Biochemist: What surface does this nanobody cover on its target, a DUF2914 domain-containing protein from Acetobacteraceae?

The target sequence is MQPKLRTARMTVYLADGEPSFTEECHVRLNPSTNGLEVIYTDHNGQEVAYQGAERGPGHWRLRCPQNGGEASLHAFPGSLIYEGWWVECGIEGMWRIAIDAESE

The starting nanobody is QVKLEESGGGLVQAGRSLRLSCAASEHLSRIILMGWFRQAPGKERESVAVISRSGSSTSYADSVKGRFTISRDNAKKTLYLQMNSLKPEDTAVYYCAAKLWGSSGPWSWGQGTQVTVSS

Backbone model:
């Protein structure tokens, strides 16, 4: 069964004190592997994904092959909020991903 | 798409100064790095100077350290390159460039501005 793709909002924080920015992304959690993907469209219209396996309960380490980025995300069980760090091109920051709530 | 427009190039005598400017489009929220690159005739494009979005972190090519200064005015959405003590070896087309957060592609480039340094 294909994992459900969830709409989310990702807020990206830069270390230099500049204002954060928020964009739409999509999140997929694979129930069989507990792998996590964060998917969005870049400025060229290309799909980009940070993806990786859980390293411990509620703790993911992610990579983005398309840009060489690395990241982490953490969440409490059942939470729709993931938070962590990212590194791209020698620049580092934090991010927060809030999965949109859905009604049944 | 980021749109970048350079200005300030021209013909200048060795030892003199020029200031290049680059205006960036309304897509600035995704930019994490900006920079100046240059390409001399018959040579590969090379990095000259790079600055973080806030201006807090900079790097320079060895050949321009101490002579060139990159800076940024976030209110005006403008990137600058102050080029002092110019040498004939600095003759090149200078390109403004931006790196967007999360991008899979290379730098986004401006059209370039010619700088010619006469001896």
């Amino acid at each position: 069964m294909q994992p459900k793709l969830r709409t989310a909002r990702m807020t990206v924080y830069l270390a230099d004190g500049e204002p954060s920015f928020t964009e739409e992304c999509h999140v997929r959690l694979n129930p069989s592997t507990n792998g996590l993907e964060v998917i969005y469209t870049d400025h060229n219209g290309q799909e980009v994904a940070y993806q990786g396996a859980e390293r411990g309960p509620g703790h993911w380490r992610l990579r983005c092959p398309q840009n060489g980025g690395e990241a982490s995300l953490h969440a409490f069980p059942g939470s729709l909020i993931y938070e962590g760090w990212w590194v791209e091109c020698g620049i580092e920051g934090m991010w927060r991903i809030a999965i949109d709530a859905e009604s049944e | 798409q980021v749109k970048l427009e350079e200005s300030g190039g021209g013909l200048v005598q060795a030892g003199r100064s020029l200031r290049l400017s680059c205006a960036a489009s309304e897509h600035l929220s995704r930019i994490i790095l900006m920079g100046w690159f240059r390409q001399a005739p018959g040579k590969e494009r090379e990095s000259v100077a790079v600055i973080s979005r806030s201006g807090s972190s900079t790097s320079y090519a060895d050949s321009v350290k101490g002579r060139f200064t990159i800076s940024r005015d976030n209110a005006k959405k403008t990137l600058y390159l102050q080029m002092n003590s110019l040498k004939p070896e600095d003759t090149a087309v200078y390109y403004c460039a931006a790196k967007l957060w999360g991008s899979s592609g290379p730098w986004s480039w401006g059209q370039g501005t010619q700088v010619t340094v006469s001896s």

Structural biologist: It covers strands bearing aromatic and aliphatic side chains, bordered by largely polar, often acidic loops. Numbering runs sequentially along each chain, with no antibody scheme. Every structure and every shift in binding here is computed, not measured.

Biochemist: Each variant builds on the best design so far, the parent. What does aspartate in place of the binder's Leu100 do?

Structural biologist: This CDR3 leucine rests against the target's His43. The change is predicted to impair binding. No reliable pose emerges, but a short, charged side chain probably covers the histidine less well.

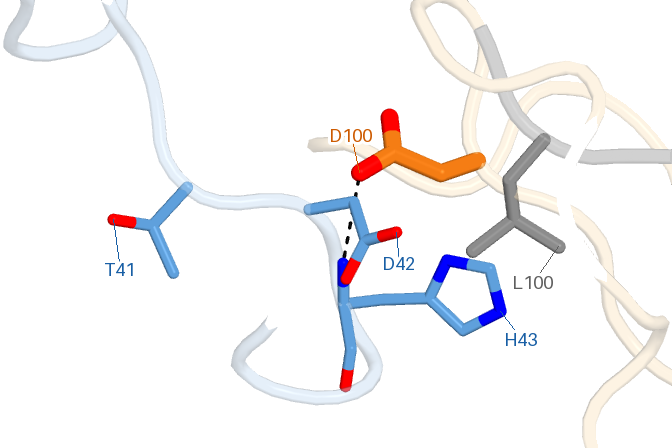
Aspartate in place of Leu100 near the target's Asp42 and His43, with the old side chain gray, the new orange and target residues blue. Throughout, dashed lines are the polar contacts of just the one model drawn; the text goes by what most predictions agree on, which may be fewer bonds.

Biochemist: And arginine in place of Ser103?

Structural biologist: The serine's backbone hydrogen-bonds to the target's Asn67. Predicted binding is greatly impaired, and the pose is uncertain. Arginine's bulk may displace the loop.

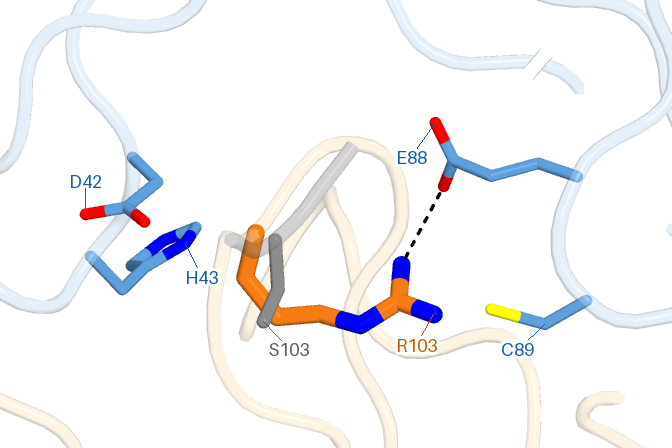
Arginine in place of Ser103, with the target's Asp42, His43, Glu88 and Cys89.

Biochemist: What about serine in place of Arg53, threonine in place of Ser54, histidine in place of Trp101 and asparagine in place of Ser103?

Structural biologist: In CDR2, Arg53 touches the target's Leu14 and Glu18, and Ser54 its Asp16 and Glu18. Trp101 nestles among the target's Met10, Val12, Phe21, Tyr40, Trp86 and Trp95 and hydrogen-bonds to Glu88, while Ser103 bonds to Asn67. Together these are predicted to impair binding severely, leaving no dependable pose. Histidine may underfill that hydrophobic pocket, though no change is isolated.

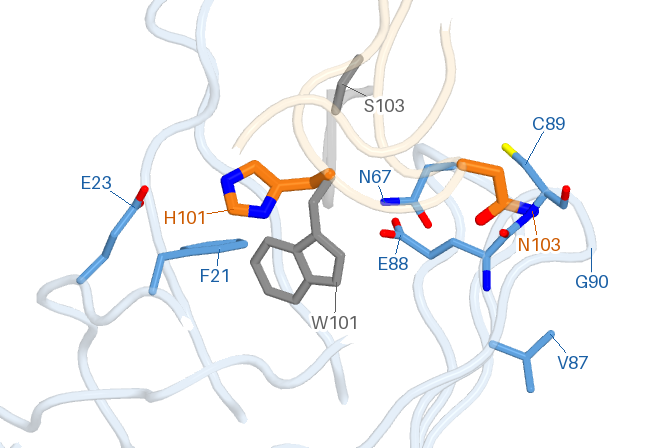
Histidine in place of Trp101 and asparagine in place of Ser103, overlaid on the parent's pose near the target's Phe21, Asn67 and Glu88.

Biochemist: How does arginine in place of Leu33 fare?

Structural biologist: This CDR1 leucine lies against the target's Ile91. The variant is predicted to impair binding. Its placement is unclear, but a charge plausibly suits that nonpolar neighbour poorly.

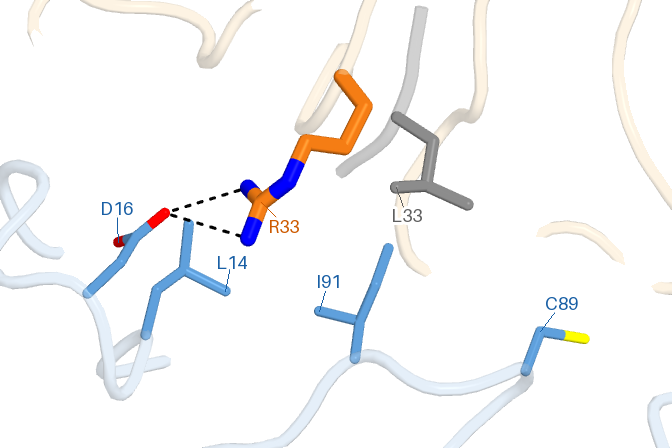
Arginine in place of Leu33, with the target's Leu14, Cys89 and Ile91.

Biochemist: Suppose we put asparagine in place of Arg53, glutamate in place of Leu100, arginine in place of Gly102 and aspartate in place of Ser103.

Structural biologist: Arg53, Leu100 and Ser103 make the contacts described, and Gly102's backbone hydrogen-bonds to the target's Tyr40, Asn67 and Glu88. The set is predicted to impair binding heavily. With no trustworthy pose, I can only suspect that the new charges and bulk disrupt CDR3.

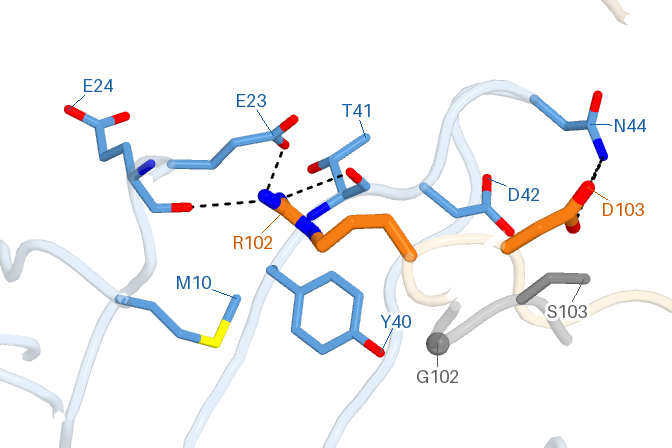
Arginine in place of Gly102 and aspartate in place of Ser103, with the target's Glu23, Tyr40 and Asp42.

Biochemist: What about just threonine in place of Gly102?

Structural biologist: Glycine makes those backbone bonds with no side chain to accommodate. Threonine is predicted to impair binding sharply. The geometry is unresolved, but the site may lack room or need a backbone bend that favors glycine.

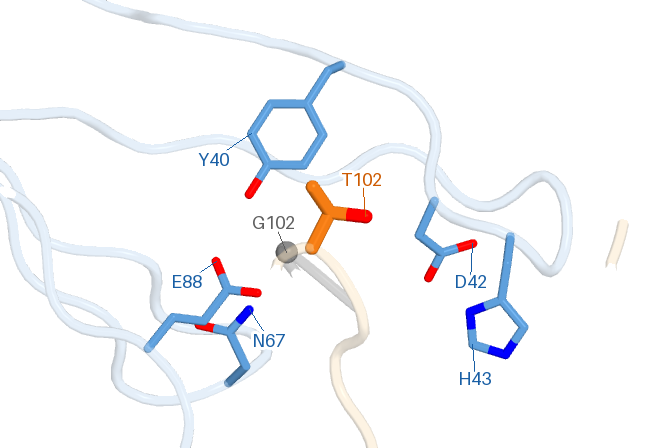
Threonine in place of Gly102, with the target's Tyr40, Asn67 and Glu88.

Biochemist: And phenylalanine in place of Leu33, isoleucine in place of Lys99, and tyrosine in place of both Gly102 and Gly105?

Structural biologist: On the target, Leu33 meets Ile91, Lys99 meets Cys89, Gly102 bonds as before, and Gly105 grazes Asp42 and Asn44. Predicted binding is badly impaired, with no settled pose. Losing Gly102 might suffice, though the others could contribute.

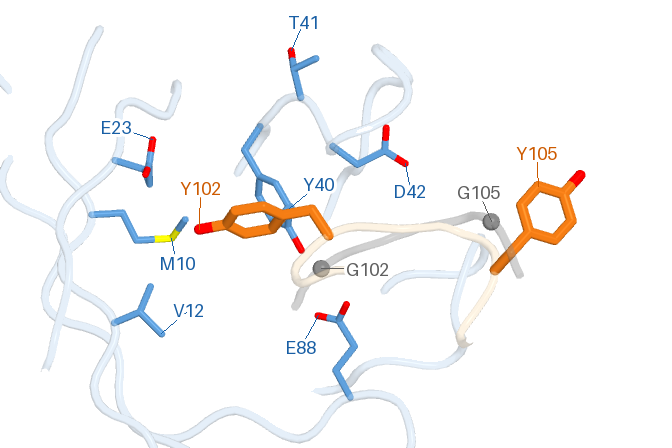
Tyrosine in place of Gly102 and Gly105, with the target's Tyr40, Asp42 and Glu88.

Biochemist: What does tyrosine in place of Gly102 do alone?

Structural biologist: It replaces the same link to the target's Tyr40, Asn67 and Glu88, and is predicted to impair binding greatly. The pose is again doubtful. Since threonine also fares poorly, the position probably needs glycine.

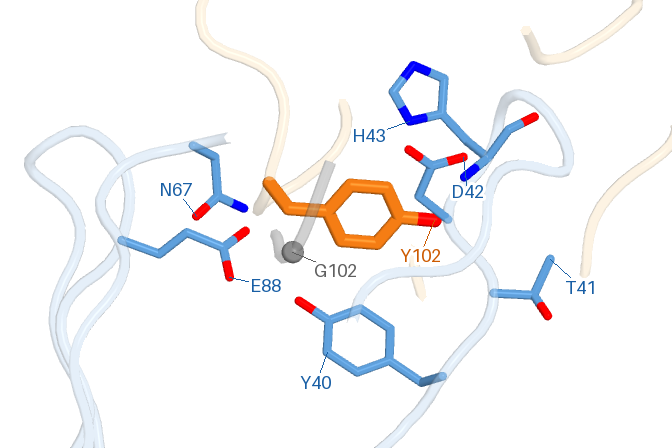
Tyrosine in place of Gly102, with the target's Tyr40, Asn67 and Glu88.

Biochemist: Take methionine in place of Leu33, tyrosine in place of Ser52, glycine in place of Arg53 and aspartate in place of Leu100.

Structural biologist: Ser52 only brushes the target's Asp16, while the others touch its Ile91, Leu14, Glu18 and His43. This combination is predicted to impair binding severely, and no clear pose results. The aspartate alone costs less, so the other changes probably add harm.

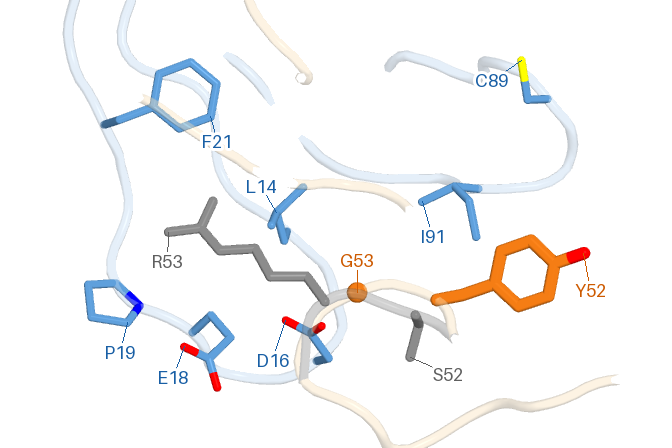
Glycine in place of Arg53 and tyrosine in place of Ser52, overlaid on the parent's pose near the target's Leu14, Asp16 and Glu18.

Biochemist: How about leucine in place of Ser104?

Structural biologist: The serine hydrogen-bonds to the target's Asp42 through both backbone and side chain, and touches Gln66. Leucine is predicted to impair binding. The model cannot place it firmly, but it may be too large here.

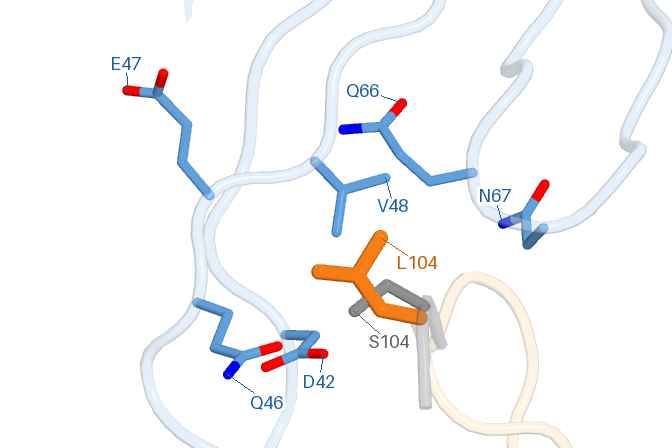
Leucine in place of Ser104, with the target's Asp42, Gln46 and Gln66.

Biochemist: And threonine in place of Ser52, glycine in place of Ser56, glutamine in place of Lys99 and arginine in place of Ser104?

Structural biologist: Ser52 and Ser56 skim the target's Asp16, Lys99 touches its Cys89, and Ser104 holds its Asp42. The prediction is that they impair binding, with no convincing pose. Crowding at position 104 is one possible cause among several.

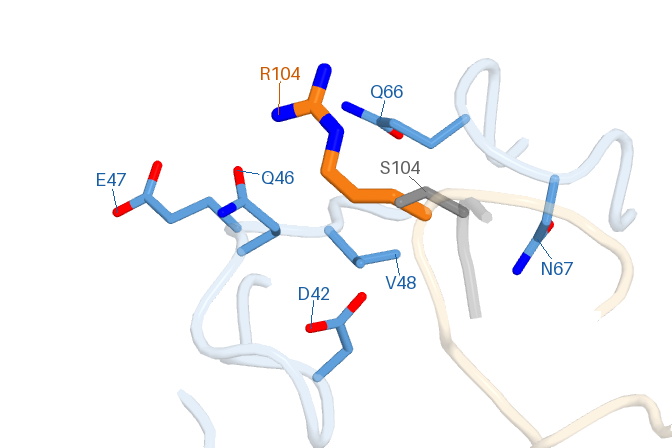
Arginine in place of Ser104, with the target's Asp42, Gln46 and Gln66.

Biochemist: What happens with phenylalanine in place of Ile32?

Structural biologist: This CDR1 isoleucine lightly touches the target's Leu14 and Glu88. The change is predicted to impair binding. Its contacts cannot be trusted, but a rigid ring may fit poorly.

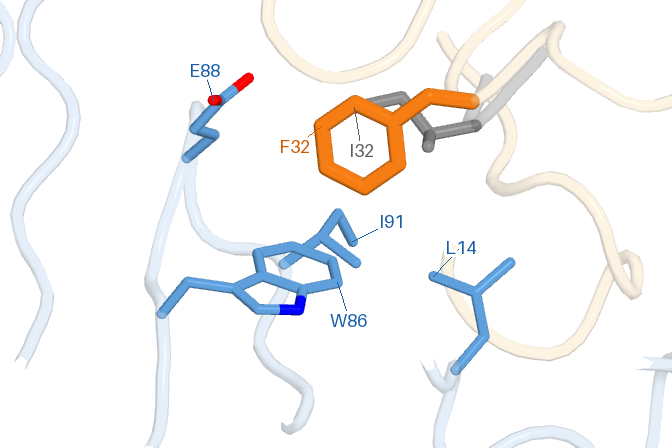
Phenylalanine in place of Ile32, with the target's Leu14, Trp86, Glu88 and Ile91.

Biochemist: And arginine in place of Lys99?

Structural biologist: The lysine leans on the target's Cys89. Arginine is predicted to improve binding, so this variant becomes the parent. It keeps that contact, while hydrogen bonds from Trp101 to the target's Glu88 and from Gly102 to its Asn67 disappear. The contacts don't explain the gain.

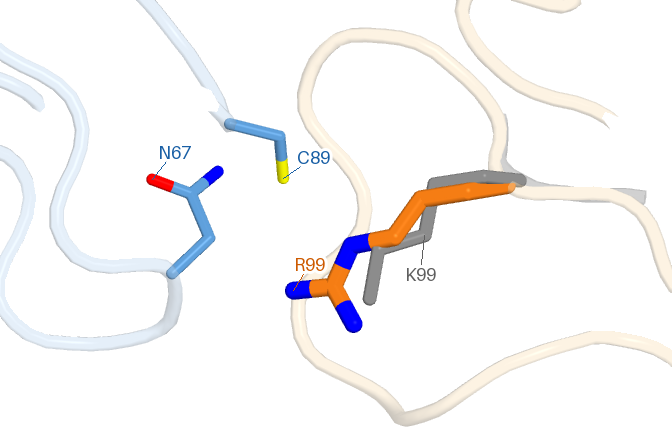
Arginine in place of Lys99, with the target's Asn67 and Cys89.

Biochemist: What about aspartate in place of Ser108?

Structural biologist: This CDR3 serine hardly reaches the target's His43. The change is predicted to improve binding and is carried forward. Aspartate presses against His43 and hydrogen-bonds to it, probably because a carboxylate is a good acceptor for the histidine ring.

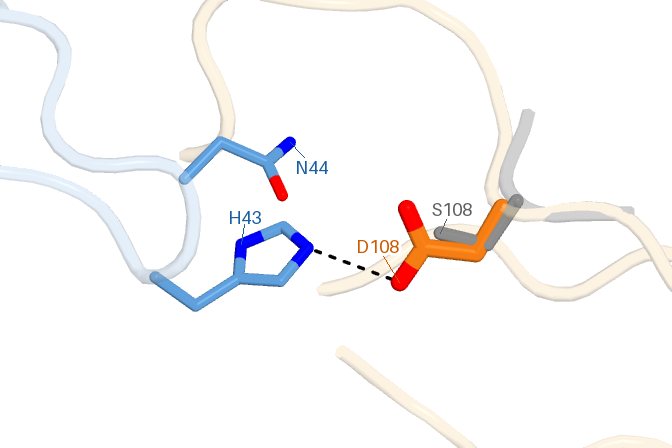
Aspartate in place of Ser108, with the target's His43 and Asn44.

Biochemist: How does leucine in place of Arg30 fare?

Structural biologist: This CDR1 arginine lies against the target's Phe21 and forms a salt bridge with its Glu23. Leucine is predicted to impair binding greatly. No firm pose is available, but the lost charge pairing is a likely cause.

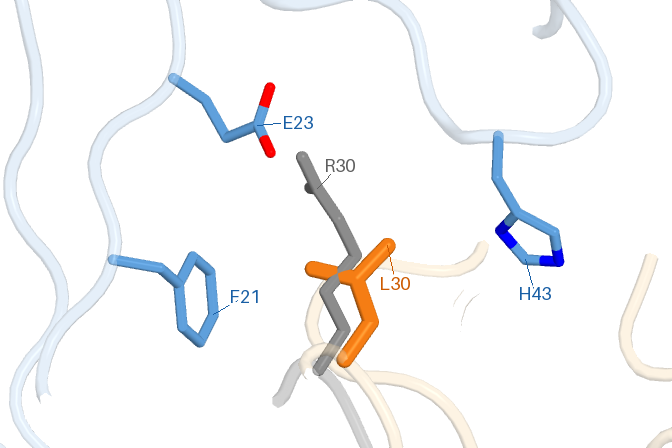
Leucine in place of Arg30, with the target's Phe21 and Glu23.

Biochemist: Consider threonine in place of Leu28, glycine in place of Ser29, leucine in place of Ile32 and alanine in place of Ser104.

Structural biologist: Leu28 has no lasting contact, and Ser29 grazes the target's Leu14, Pro19 and Phe21. In this parent, Ile32 touches the target's Leu14, Glu88, Cys89 and Ile91, and Ser104 bonds to its Asp42. The changes are predicted to improve binding, and all pass into the parent.

Leu32 now sits against the target's Trp86, Glu88 and Ile91. Ala104 keeps the backbone bond to Asp42 and touches Gln46 and Gln66, so the hydroxyl seems dispensable. Elsewhere, the binder's His27 gains the target's His43, Asp108 bonds to Asn44, and Arg53 replaces Ser54 against Asp16. Better packing may be responsible, but no single change can take the credit.

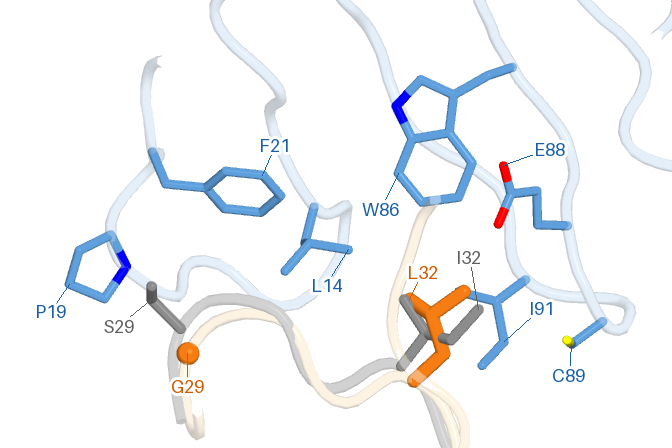
Leucine in place of Ile32 and glycine in place of Ser29, with the target's Leu14, Phe21, Trp86 and Ile91.

Biochemist: And phenylalanine in place of Leu32?

Structural biologist: The leucine adjoins the target's Trp86, Glu88 and Ile91. Predicted binding is strongly impaired. Phenylalanine keeps those neighbours, but His27 loses the target's His43, and Arg53 its contact and salt bridge with Asp16. The ring may nudge the binder out of position.

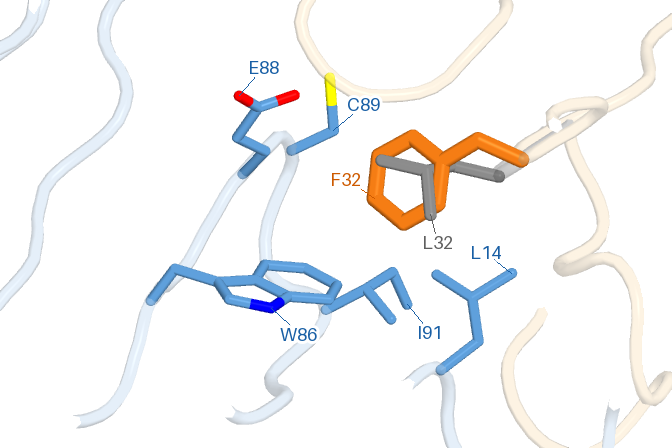
Phenylalanine in place of Leu32, with the target's Trp86, Glu88 and Ile91.

Biochemist: Which design comes out best overall?

Structural biologist: The one with Thr28, Gly29, Leu32, Arg99, Ala104 and Asp108. It is predicted to improve binding greatly over the start, with moderate confidence in the modelled interface.

Its sequence is QVKLEESGGGLVQAGRSLRLSCAASEHTGRILLMGWFRQAPGKERESVAVISRSGSSTSYADSVKGRFTISRDNAKKTLYLQMNSLKPEDTAVYYCAARLWGSAGPWDWGQGTQVTVSS

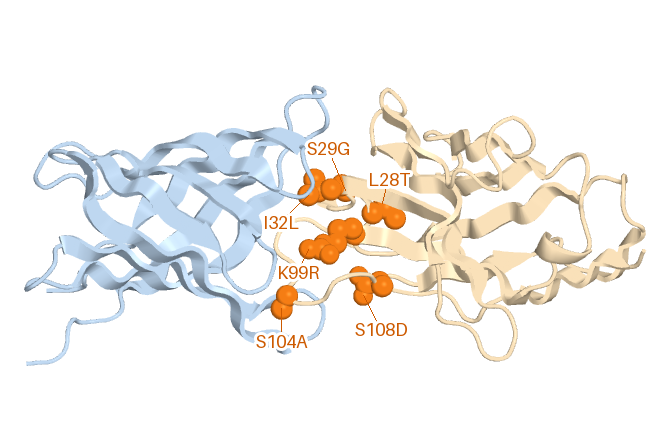
The final complex, with the target pale blue, the binder pale orange and side chains differing from the start as orange spheres.

Biochemist: So what does this target want from a binder?

Structural biologist: The predictions favor a CDR3 with Trp101 in the hydrophobic pocket, although that residue is never changed alone. Next come glycine at 102 and small residues at 103 and 104, whose backbones bond to the target's Tyr40, Glu88, Asn67 and Asp42. The target's His43 suits leucine at binder position 100 and aspartate at 108, and its Cys89 suits arginine at 99.

They also favor aliphatic residues at binder positions 32 and 33 against the target's Ile91, and Arg30 paired with its Glu23. Arg53 pairs with the target's Asp16, but is likewise untested alone. They argue against replacing Gly102 or Arg30, bulk at 103 or 104, phenylalanine at 32, arginine at 33 and aspartate at 100.